Successive edits to a nanobody against a Sutterella transcriptional regulator

The target was a transcriptional regulator from Sutterella, possibly a single domain of it: MERATFKAVCEFFGSQKKTASALGVTPGAVNHVARGRKKLPLWWCLSIERLTGGAFSREALRPDVPWSAFDRQSVHEKPSWRPDARR

The starting nanobody, numbered sequentially along its chain, was: QVQLVESGGGVVQPGRSLRLSCAASGSVSSIVSMGWYRQAPGKQRELVASIIIDTGKTNYADSVKGRFTISRDNSKNTMYLQMNSLKPEDTAVYYCYADVPLTSGSGSSGDYRYWGQGTQVTVSS

Predicted complex (target, then binder):
């Protein structure tokens, strides 16, 4: 399920390599997620939602995460700011 | 560094059209996505439209779908928002934005969003 959605994200950006460039991560990291070897990190979900203008929502990317429990305001409006925020 | 300058706002009657422009300068080759937000007085800023630079893929808010079209010219330095069939609820300050990847020496990553200063659109009966 998540693999098919993330593959569509990569097509939206053009390729895994372009997706990696857009997110500022390595192509290897993108490949691991695309193959289902690693779960899509939460901050990737936020960036993908932002970069695609909502074409892929955080809920669509990680339906297993209780986003409503996070309060959309606190997740979205935190000046979550440093690239080190990978949760 | 990216600088964004909007233009094309104005006052128009309902049913009319406007075309907004967003001229980008600086490190424009680094831009991954661009788009428009709008904010009416006393309301939250809302996404209007977005475009991925490399693929041209777009997304629109439901409230503008079918009426607004985001595009950019062949130079990739100017983005447009064609706004047709304007309604009073479209009245807002429109801001363009551009996203670039952050650079990190530790392998950490993310993006940075640059904003224009905004252009006023008023749809008055």
């Amino acid at each position: 399920m998540e693999r098919a959605t993330f593959k569509a994200v990569c097509e939206f950006f053009g390729s895994q390599k372009k997706t990696a460039s857009a997110l500022g991560v390595t192509p290897g990291a993108v490949n691991h997620v695309a193959r289902g070897r690693k779960k899509l990190p939460l901050w990737w979900c936020l960036s993908i939602e932002r970069l695609t203008g909502g074409a892929f929502s955080r809920e669509a990317l990680r339906p297993d995460v209780p986003w409503s429990a996070f309060d959309r305001q606190s997740v979205h409006e935190k000046p979550s700011w440093r690239p080190d925020a990978r949760r | 560094q990216v600088q964004l300058v909007e233009s094309g706002g104005g006052v128009v009657q309902p049913g009319r059209s406007l075309r907004l422009s967003c001229a980008a300068s600086g490190s424009v080759s680094s831009i991954v996505s661009m788009g428009w937000y709008r904010q009416a007085p006393g309301k939250q800023r809302e996404l209007v439209a977005s475009i991925i630079i490399d693929t041209g893929k777009t997304n629109y808010a439901d409230s503008v779908k079918g009426r607004f079209t985001i595009s950019r010219d062949n130079s990739k330095n100017t983005m447009y928002l064609q706004m047709n069939s304007l309604k009073p609820e479209d009245t807002a300050v429109y801001y363009c934005y551009a996203d670039v990847p952050l650079t990190s020496g530790s392998g950490s990553s993310g993006d940075y969003r640059y904003w224009g200063q905004g252009t006023q659109v008023t749809v008055s009966s």

All structures and binding outcomes were estimated by computation, and none was measured.

1. The first round changed binder aspartate 54 to lysine (CDR2) and proline 101 to isoleucine (CDR3). Computationally, the variant bound far less favorably than the starting design. Asp54 had rested against target Lys18, and Pro101 against target Ala22, but the variant had no reliable pose. Charge repulsion or a loosened CDR3 could have been responsible.

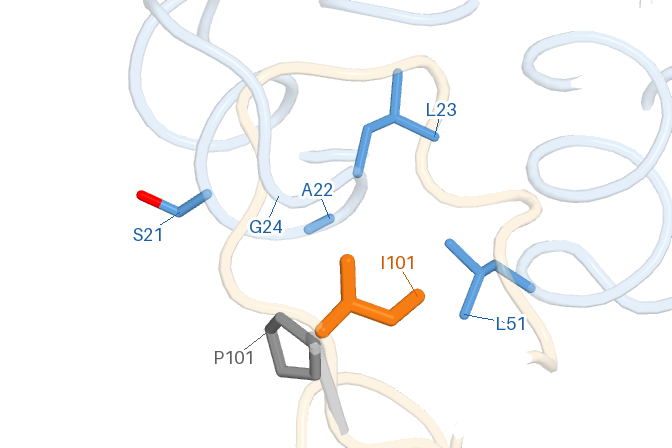
Binder proline 101 to isoleucine near target Ala22 and Leu23, with the old side chain gray, the new one orange and target residues blue. These views use one predicted model apiece and draw its polar contacts as dashes; some don't hold up in repeat predictions, and the text doesn't count them.

2. For threonine 55 to serine (CDR2) with serine 108 to tyrosine (CDR3), the likely result was better binding. Like the threonine, Ser55 hydrogen-bonded to the backbone of target Phe12 and lay against Phe13. Ser108 had only grazed target Gly24 and Arg86, whereas Tyr108 packed against target Trp43. The pose shifted, and binder Val32 lost contact with target Phe13. The aromatic pairing may have helped, though neither edit was tested alone. Both were carried forward.

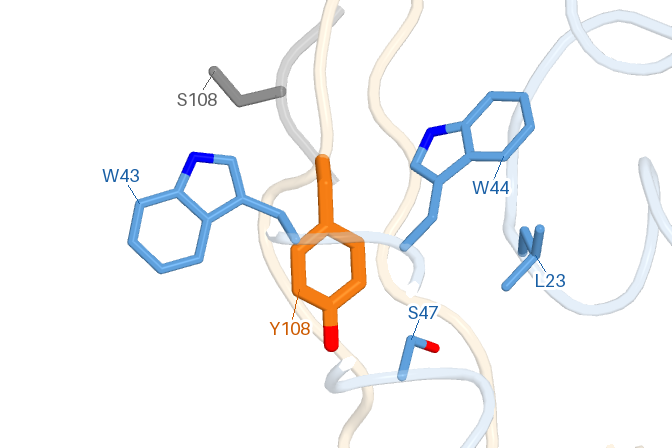
Binder serine 108 to tyrosine near target Trp43 and Trp44.

3. Benchmarked against the best design so far, serine 33 to threonine (CDR1) with serine 55 to phenylalanine ranked far lower for predicted binding. The serines had hydrogen-bonded to the backbone of target Leu51 and Phe12, respectively, and no dependable pose remained. Phenylalanine lacks a hydroxyl, and either larger side chain may have crowded a close approach.

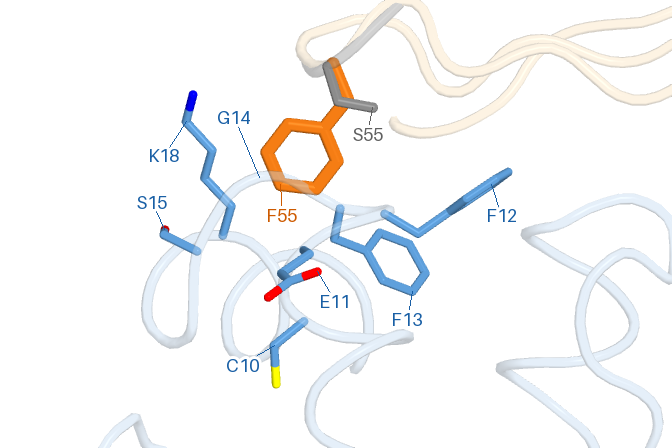
Binder serine 55 to phenylalanine near target Phe12 and Phe13.

4. In the modelling, aspartate 54 to arginine with tyrosine 114 to valine (CDR3) appeared to compromise binding severely. The variant could not be placed with confidence. Binder Tyr114 had made no steady target contact, so suspicion fell on a second positive charge tried beside target Lys18, although an effect of valine on the loop remained possible.

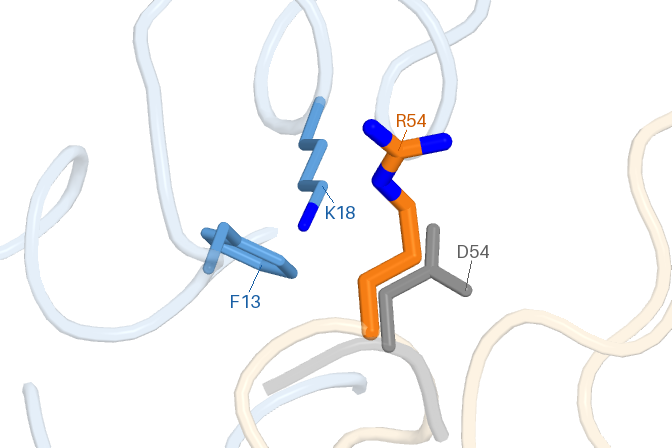
Binder aspartate 54 to arginine near target Phe13 and Lys18.

5. Changing isoleucine 52 to leucine (CDR2) and aspartate 99 to leucine (CDR3) was predicted to hurt binding badly. Ile52 had fitted against target Phe12, Phe13 and Thr52, and Asp99 against target Leu51. Although leucine might seem suited to such largely nonpolar neighbors, no convincing pose emerged.

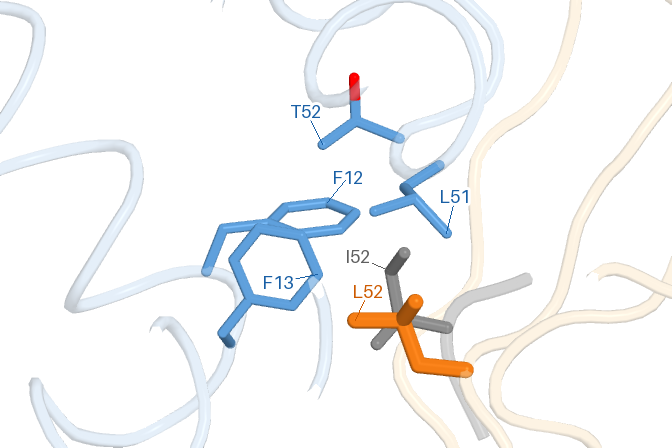
Binder isoleucine 52 to leucine near target Phe12, Phe13 and Thr52.

6. With valine 32 to phenylalanine (CDR1) and lysine 57 to arginine (CDR2), expected binding deteriorated sharply. Val32 had touched target Ala22, and Lys57 had lain against target Phe12. Both replacements were larger, so crowding was plausible, but the uncertain pose could not implicate either one.

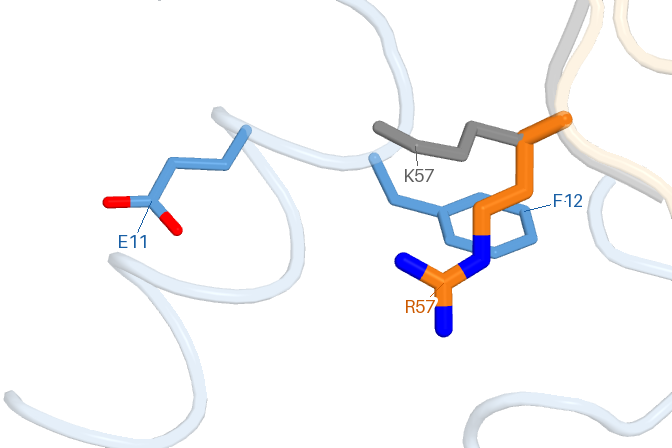
Binder lysine 57 to arginine near target Glu11 and Phe12.

7. Computationally, the binder carrying serine 104 to methionine and arginine 113 to leucine, both in CDR3, bound much less favorably than the best design so far. Its placement was unresolved. Ser104 had merely brushed target Gly24, while Arg113 had hydrogen-bonded to the backbone of target Arg50. Leucine removed a like-charge pairing but could not supply that bond, which may have mattered more.

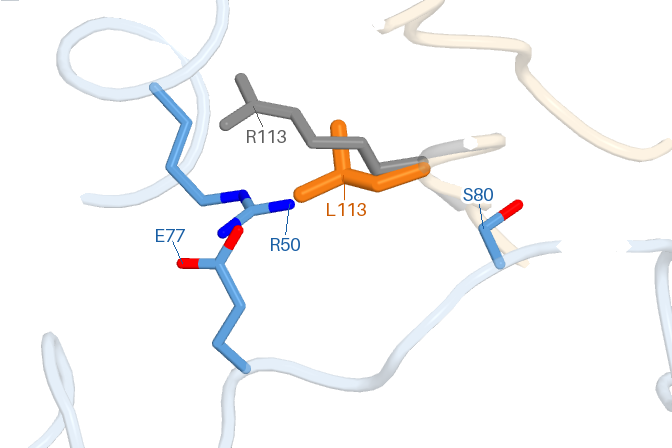
Binder arginine 113 to leucine near target Arg50.

8. For serine 50 to threonine (CDR2) with lysine 57 to isoleucine, the likely result was much worse binding. In a shifted pose, Thr50 packed against target Thr52 and Gly53 but lacked the serine's hydrogen bond to the Thr52 backbone. Ile57 kept the contact with target Phe12. The missing bond and the missing positive charge were both possible causes.

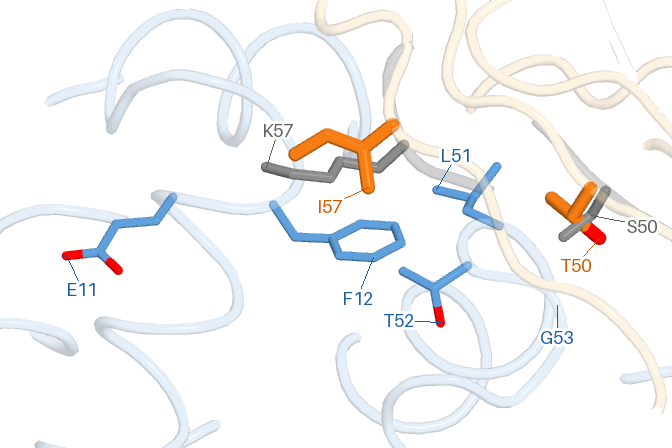
Binder serine 50 to threonine and lysine 57 to isoleucine near target Phe12, Thr52 and Gly53.

9. Set against the best design so far, aspartate 99 to arginine alone ranked far lower for predicted binding. Asp99 had sat against target Leu51, and the variant found no stable placement. Together with round 5, this suggested a need for a short or acidic side chain, perhaps because target Arg50 lay nearby.

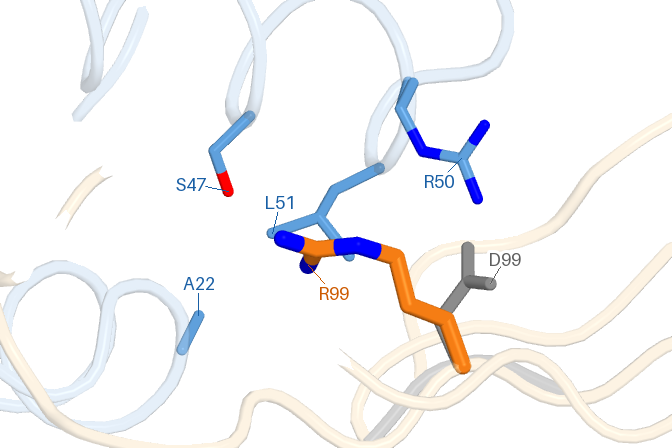
Binder aspartate 99 to arginine near target Arg50 and Leu51.

10. According to the calculations, aspartate 54 to leucine appeared to compromise binding heavily. This single edit left no reliable pose without adding positive charge, so repulsion could not explain every loss at this position. The aspartate itself probably mattered, as a small acidic neighbor for target Lys18.

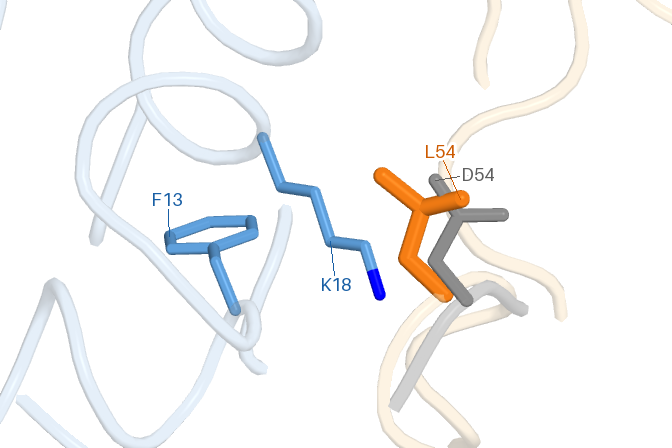
Binder aspartate 54 to leucine near target Phe13 and Lys18.

11. Changing tyrosine 108 to histidine and tyrosine 114 to phenylalanine was predicted to be roughly neutral for binding. His108 lost the packing against target Trp43, while binder position 114 still made no steady contact. The Trp43 contact therefore seemed dispensable, weakening the explanation offered in round 2. Both tyrosines were retained.

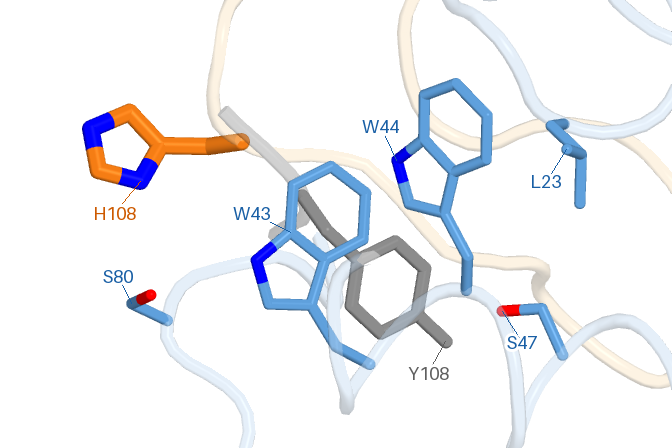
Binder tyrosine 108 to histidine near target Trp43 and Trp44.

12. With tyrosine 108 to glutamate and tyrosine 112 to valine (CDR3), expected binding fell steeply. The tyrosines had rested on target Trp43 and Pro83, respectively, and the new pose was indeterminate. Since serine and histidine had both been accommodated at binder position 108, its new negative charge was a candidate cause, as was the smaller residue at 112.

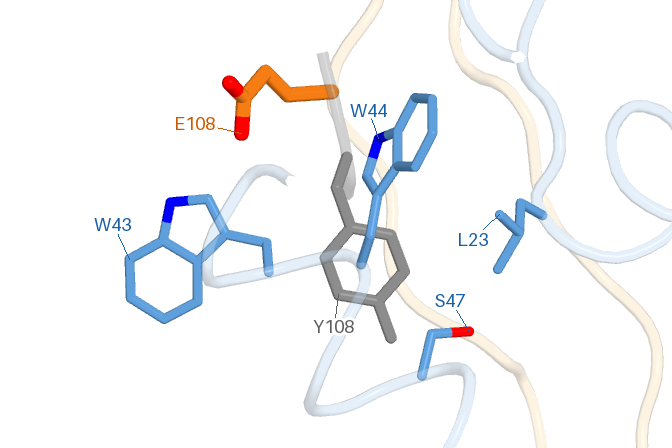
Binder tyrosine 108 to glutamate near target Trp43 and Trp44.

13. Computationally, the binder carrying lysine 57 to isoleucine and serine 104 to arginine bound far less favorably than the best design so far. No trustworthy pose replaced the earlier contacts with target Phe12 and Gly24. Every edit at binder positions 57 and 104 had accompanied a large loss, but always with a second edit, leaving the cause open.

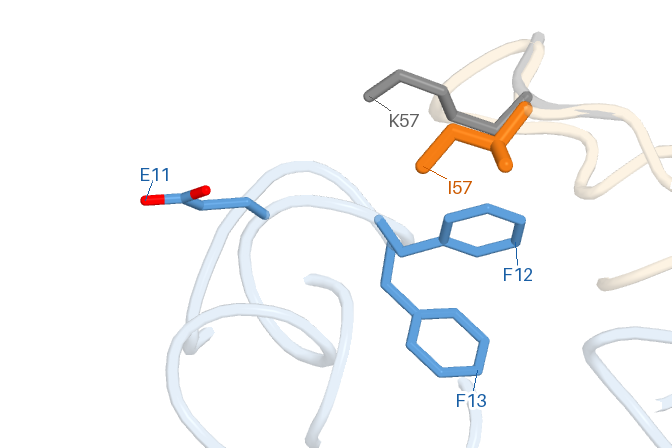
Binder lysine 57 to isoleucine near target Glu11 and Phe12.

14. For tyrosine 112 to isoleucine, the likely result was little change in binding. The pose shifted, but Ile112 packed against target Pro83 as the tyrosine had, suggesting that a sizeable nonpolar side chain sufficed without a ring. The edit was not kept.

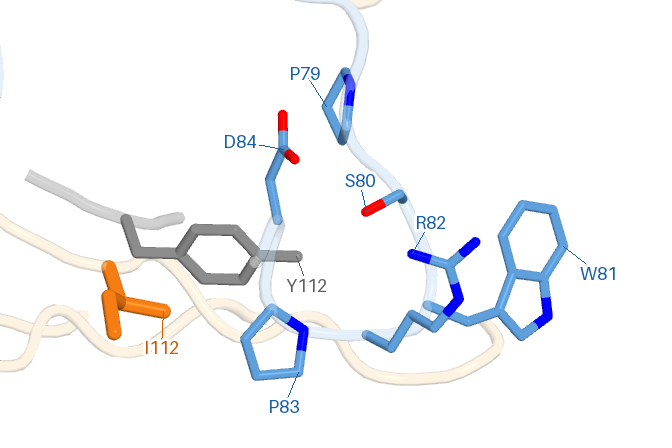
Binder tyrosine 112 to isoleucine near target Pro83.

15. Compared with the best design so far, aspartate 111 to valine (CDR3) ranked higher for predicted binding. Asp111 had formed a salt bridge with target Arg50, whereas Val111 packed against target Ser47, Arg50 and Leu51. Binder Ser109 also gained packing against target Leu23 and Trp44 and a hydrogen bond to Ser47. An uncharged residue, cheaper to withdraw from water, may have let the loop settle more closely. The edit was carried forward.

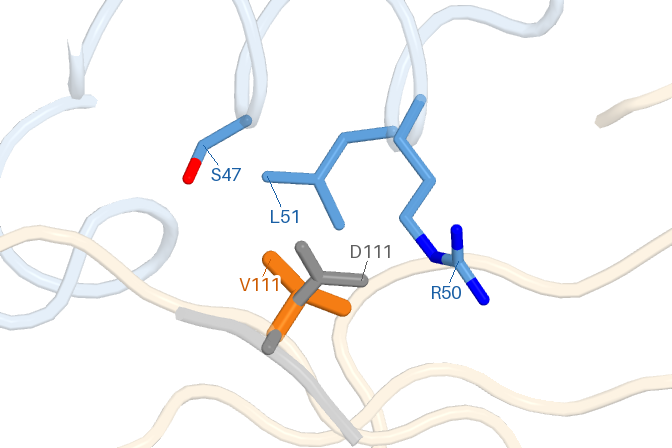
Binder aspartate 111 to valine near target Ser47, Arg50 and Leu51.

16. In the modelling, serine 33 to arginine with valine 111 to methionine appeared to compromise binding greatly. Both original residues had contacted target Leu51, Ser33 partly through a hydrogen bond to its backbone. Two long side chains may have overfilled this region, though there was no credible pose to confirm it.

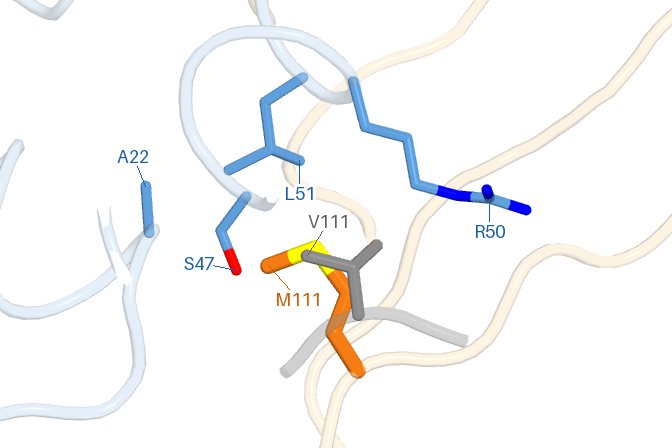
Binder valine 111 to methionine near target Ser47, Arg50 and Leu51.

17. Changing isoleucine 52 to leucine and valine 111 to aspartate was predicted to hurt binding. In a shifted pose, Leu52 kept target Phe12 and Phe13 but exchanged Thr52 for Leu51. Asp111 regained the salt bridge to target Arg50 and hydrogen-bonded to Ser47. Binder Ser109 gained target Trp43 but lost Leu23 and Trp44, partly reversing round 15. That a pose survived with Leu52 also pointed to Leu99 as the more disruptive edit of round 5.

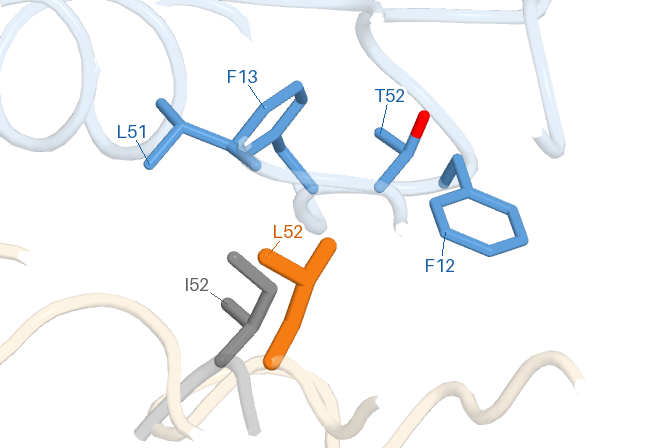
Binder isoleucine 52 to leucine near target Phe12, Phe13 and Leu51.

18. With leucine 102 to glutamine (CDR3) and valine 111 to glutamine, expected binding held about steady. Binder position 102 lost its faint contact with target Gly24. Gln111 still packed against target Leu51 and hydrogen-bonded to Ser47 and the Ala22 backbone. As the pose shifted, binder Ser109 gave up packing on target Leu23 and Trp44 and a bond to Ser47, but bonded to the Gly24 backbone. New polar contacts apparently offset the losses, and neither edit was kept.

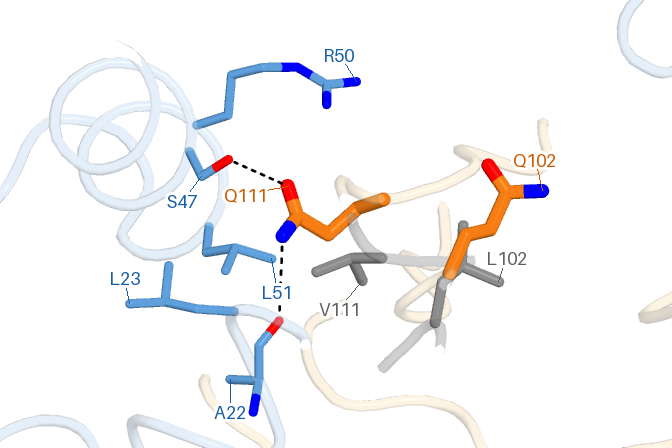
Binder valine 111 to glutamine and leucine 102 to glutamine with target Ala22, Ser47 and Leu51.

The best design overall came from round 15 and carried threonine 55 to serine, serine 108 to tyrosine and aspartate 111 to valine. It had a confidently modelled interface and ranked far above the start for predicted binding. Its sequence was: QVQLVESGGGVVQPGRSLRLSCAASGSVSSIVSMGWYRQAPGKQRELVASIIIDSGKTNYADSVKGRFTISRDNSKNTMYLQMNSLKPEDTAVYYCYADVPLTSGSGYSGVYRYWGQGTQVTVSS

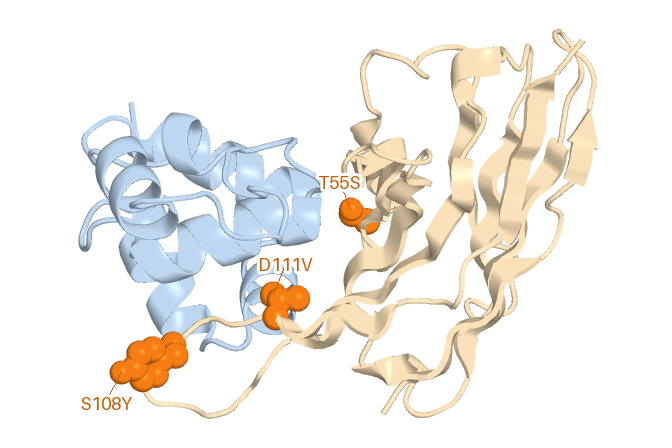
The final complex, with the target pale blue, the binder pale orange and side chains differing from the start shown as orange spheres.

The predictions favored small polar binder residues able to reach the target's backbone: Ser33 at Leu51, Ser50 at Thr52, Ser55 at Phe12 and Asn59 at Gly53. Binder Ile52 covered target Phe12 and Phe13, while binder Lys57 and Arg113 bonded to the backbone of target Glu11 and Arg50, respectively. Single edits gave the clearest support to binder Asp54 beside target Lys18, binder Asp99 beside target Leu51, and binder Val111 against target Ser47, Arg50 and Leu51. Position 111 seemed to prefer an uncharged side chain, valine or possibly glutamine, to a salt bridge, with binder Ser109 bonding nearby. Binder positions 108 and 112 allowed some variation. The predictions argued against leucine or basic residues at binder positions 54 and 99 and, less certainly because those edits were paired, against enlarging residues 32, 33, 50 and 104, placing a bulky ring at 55, or replacing Lys57 or Arg113.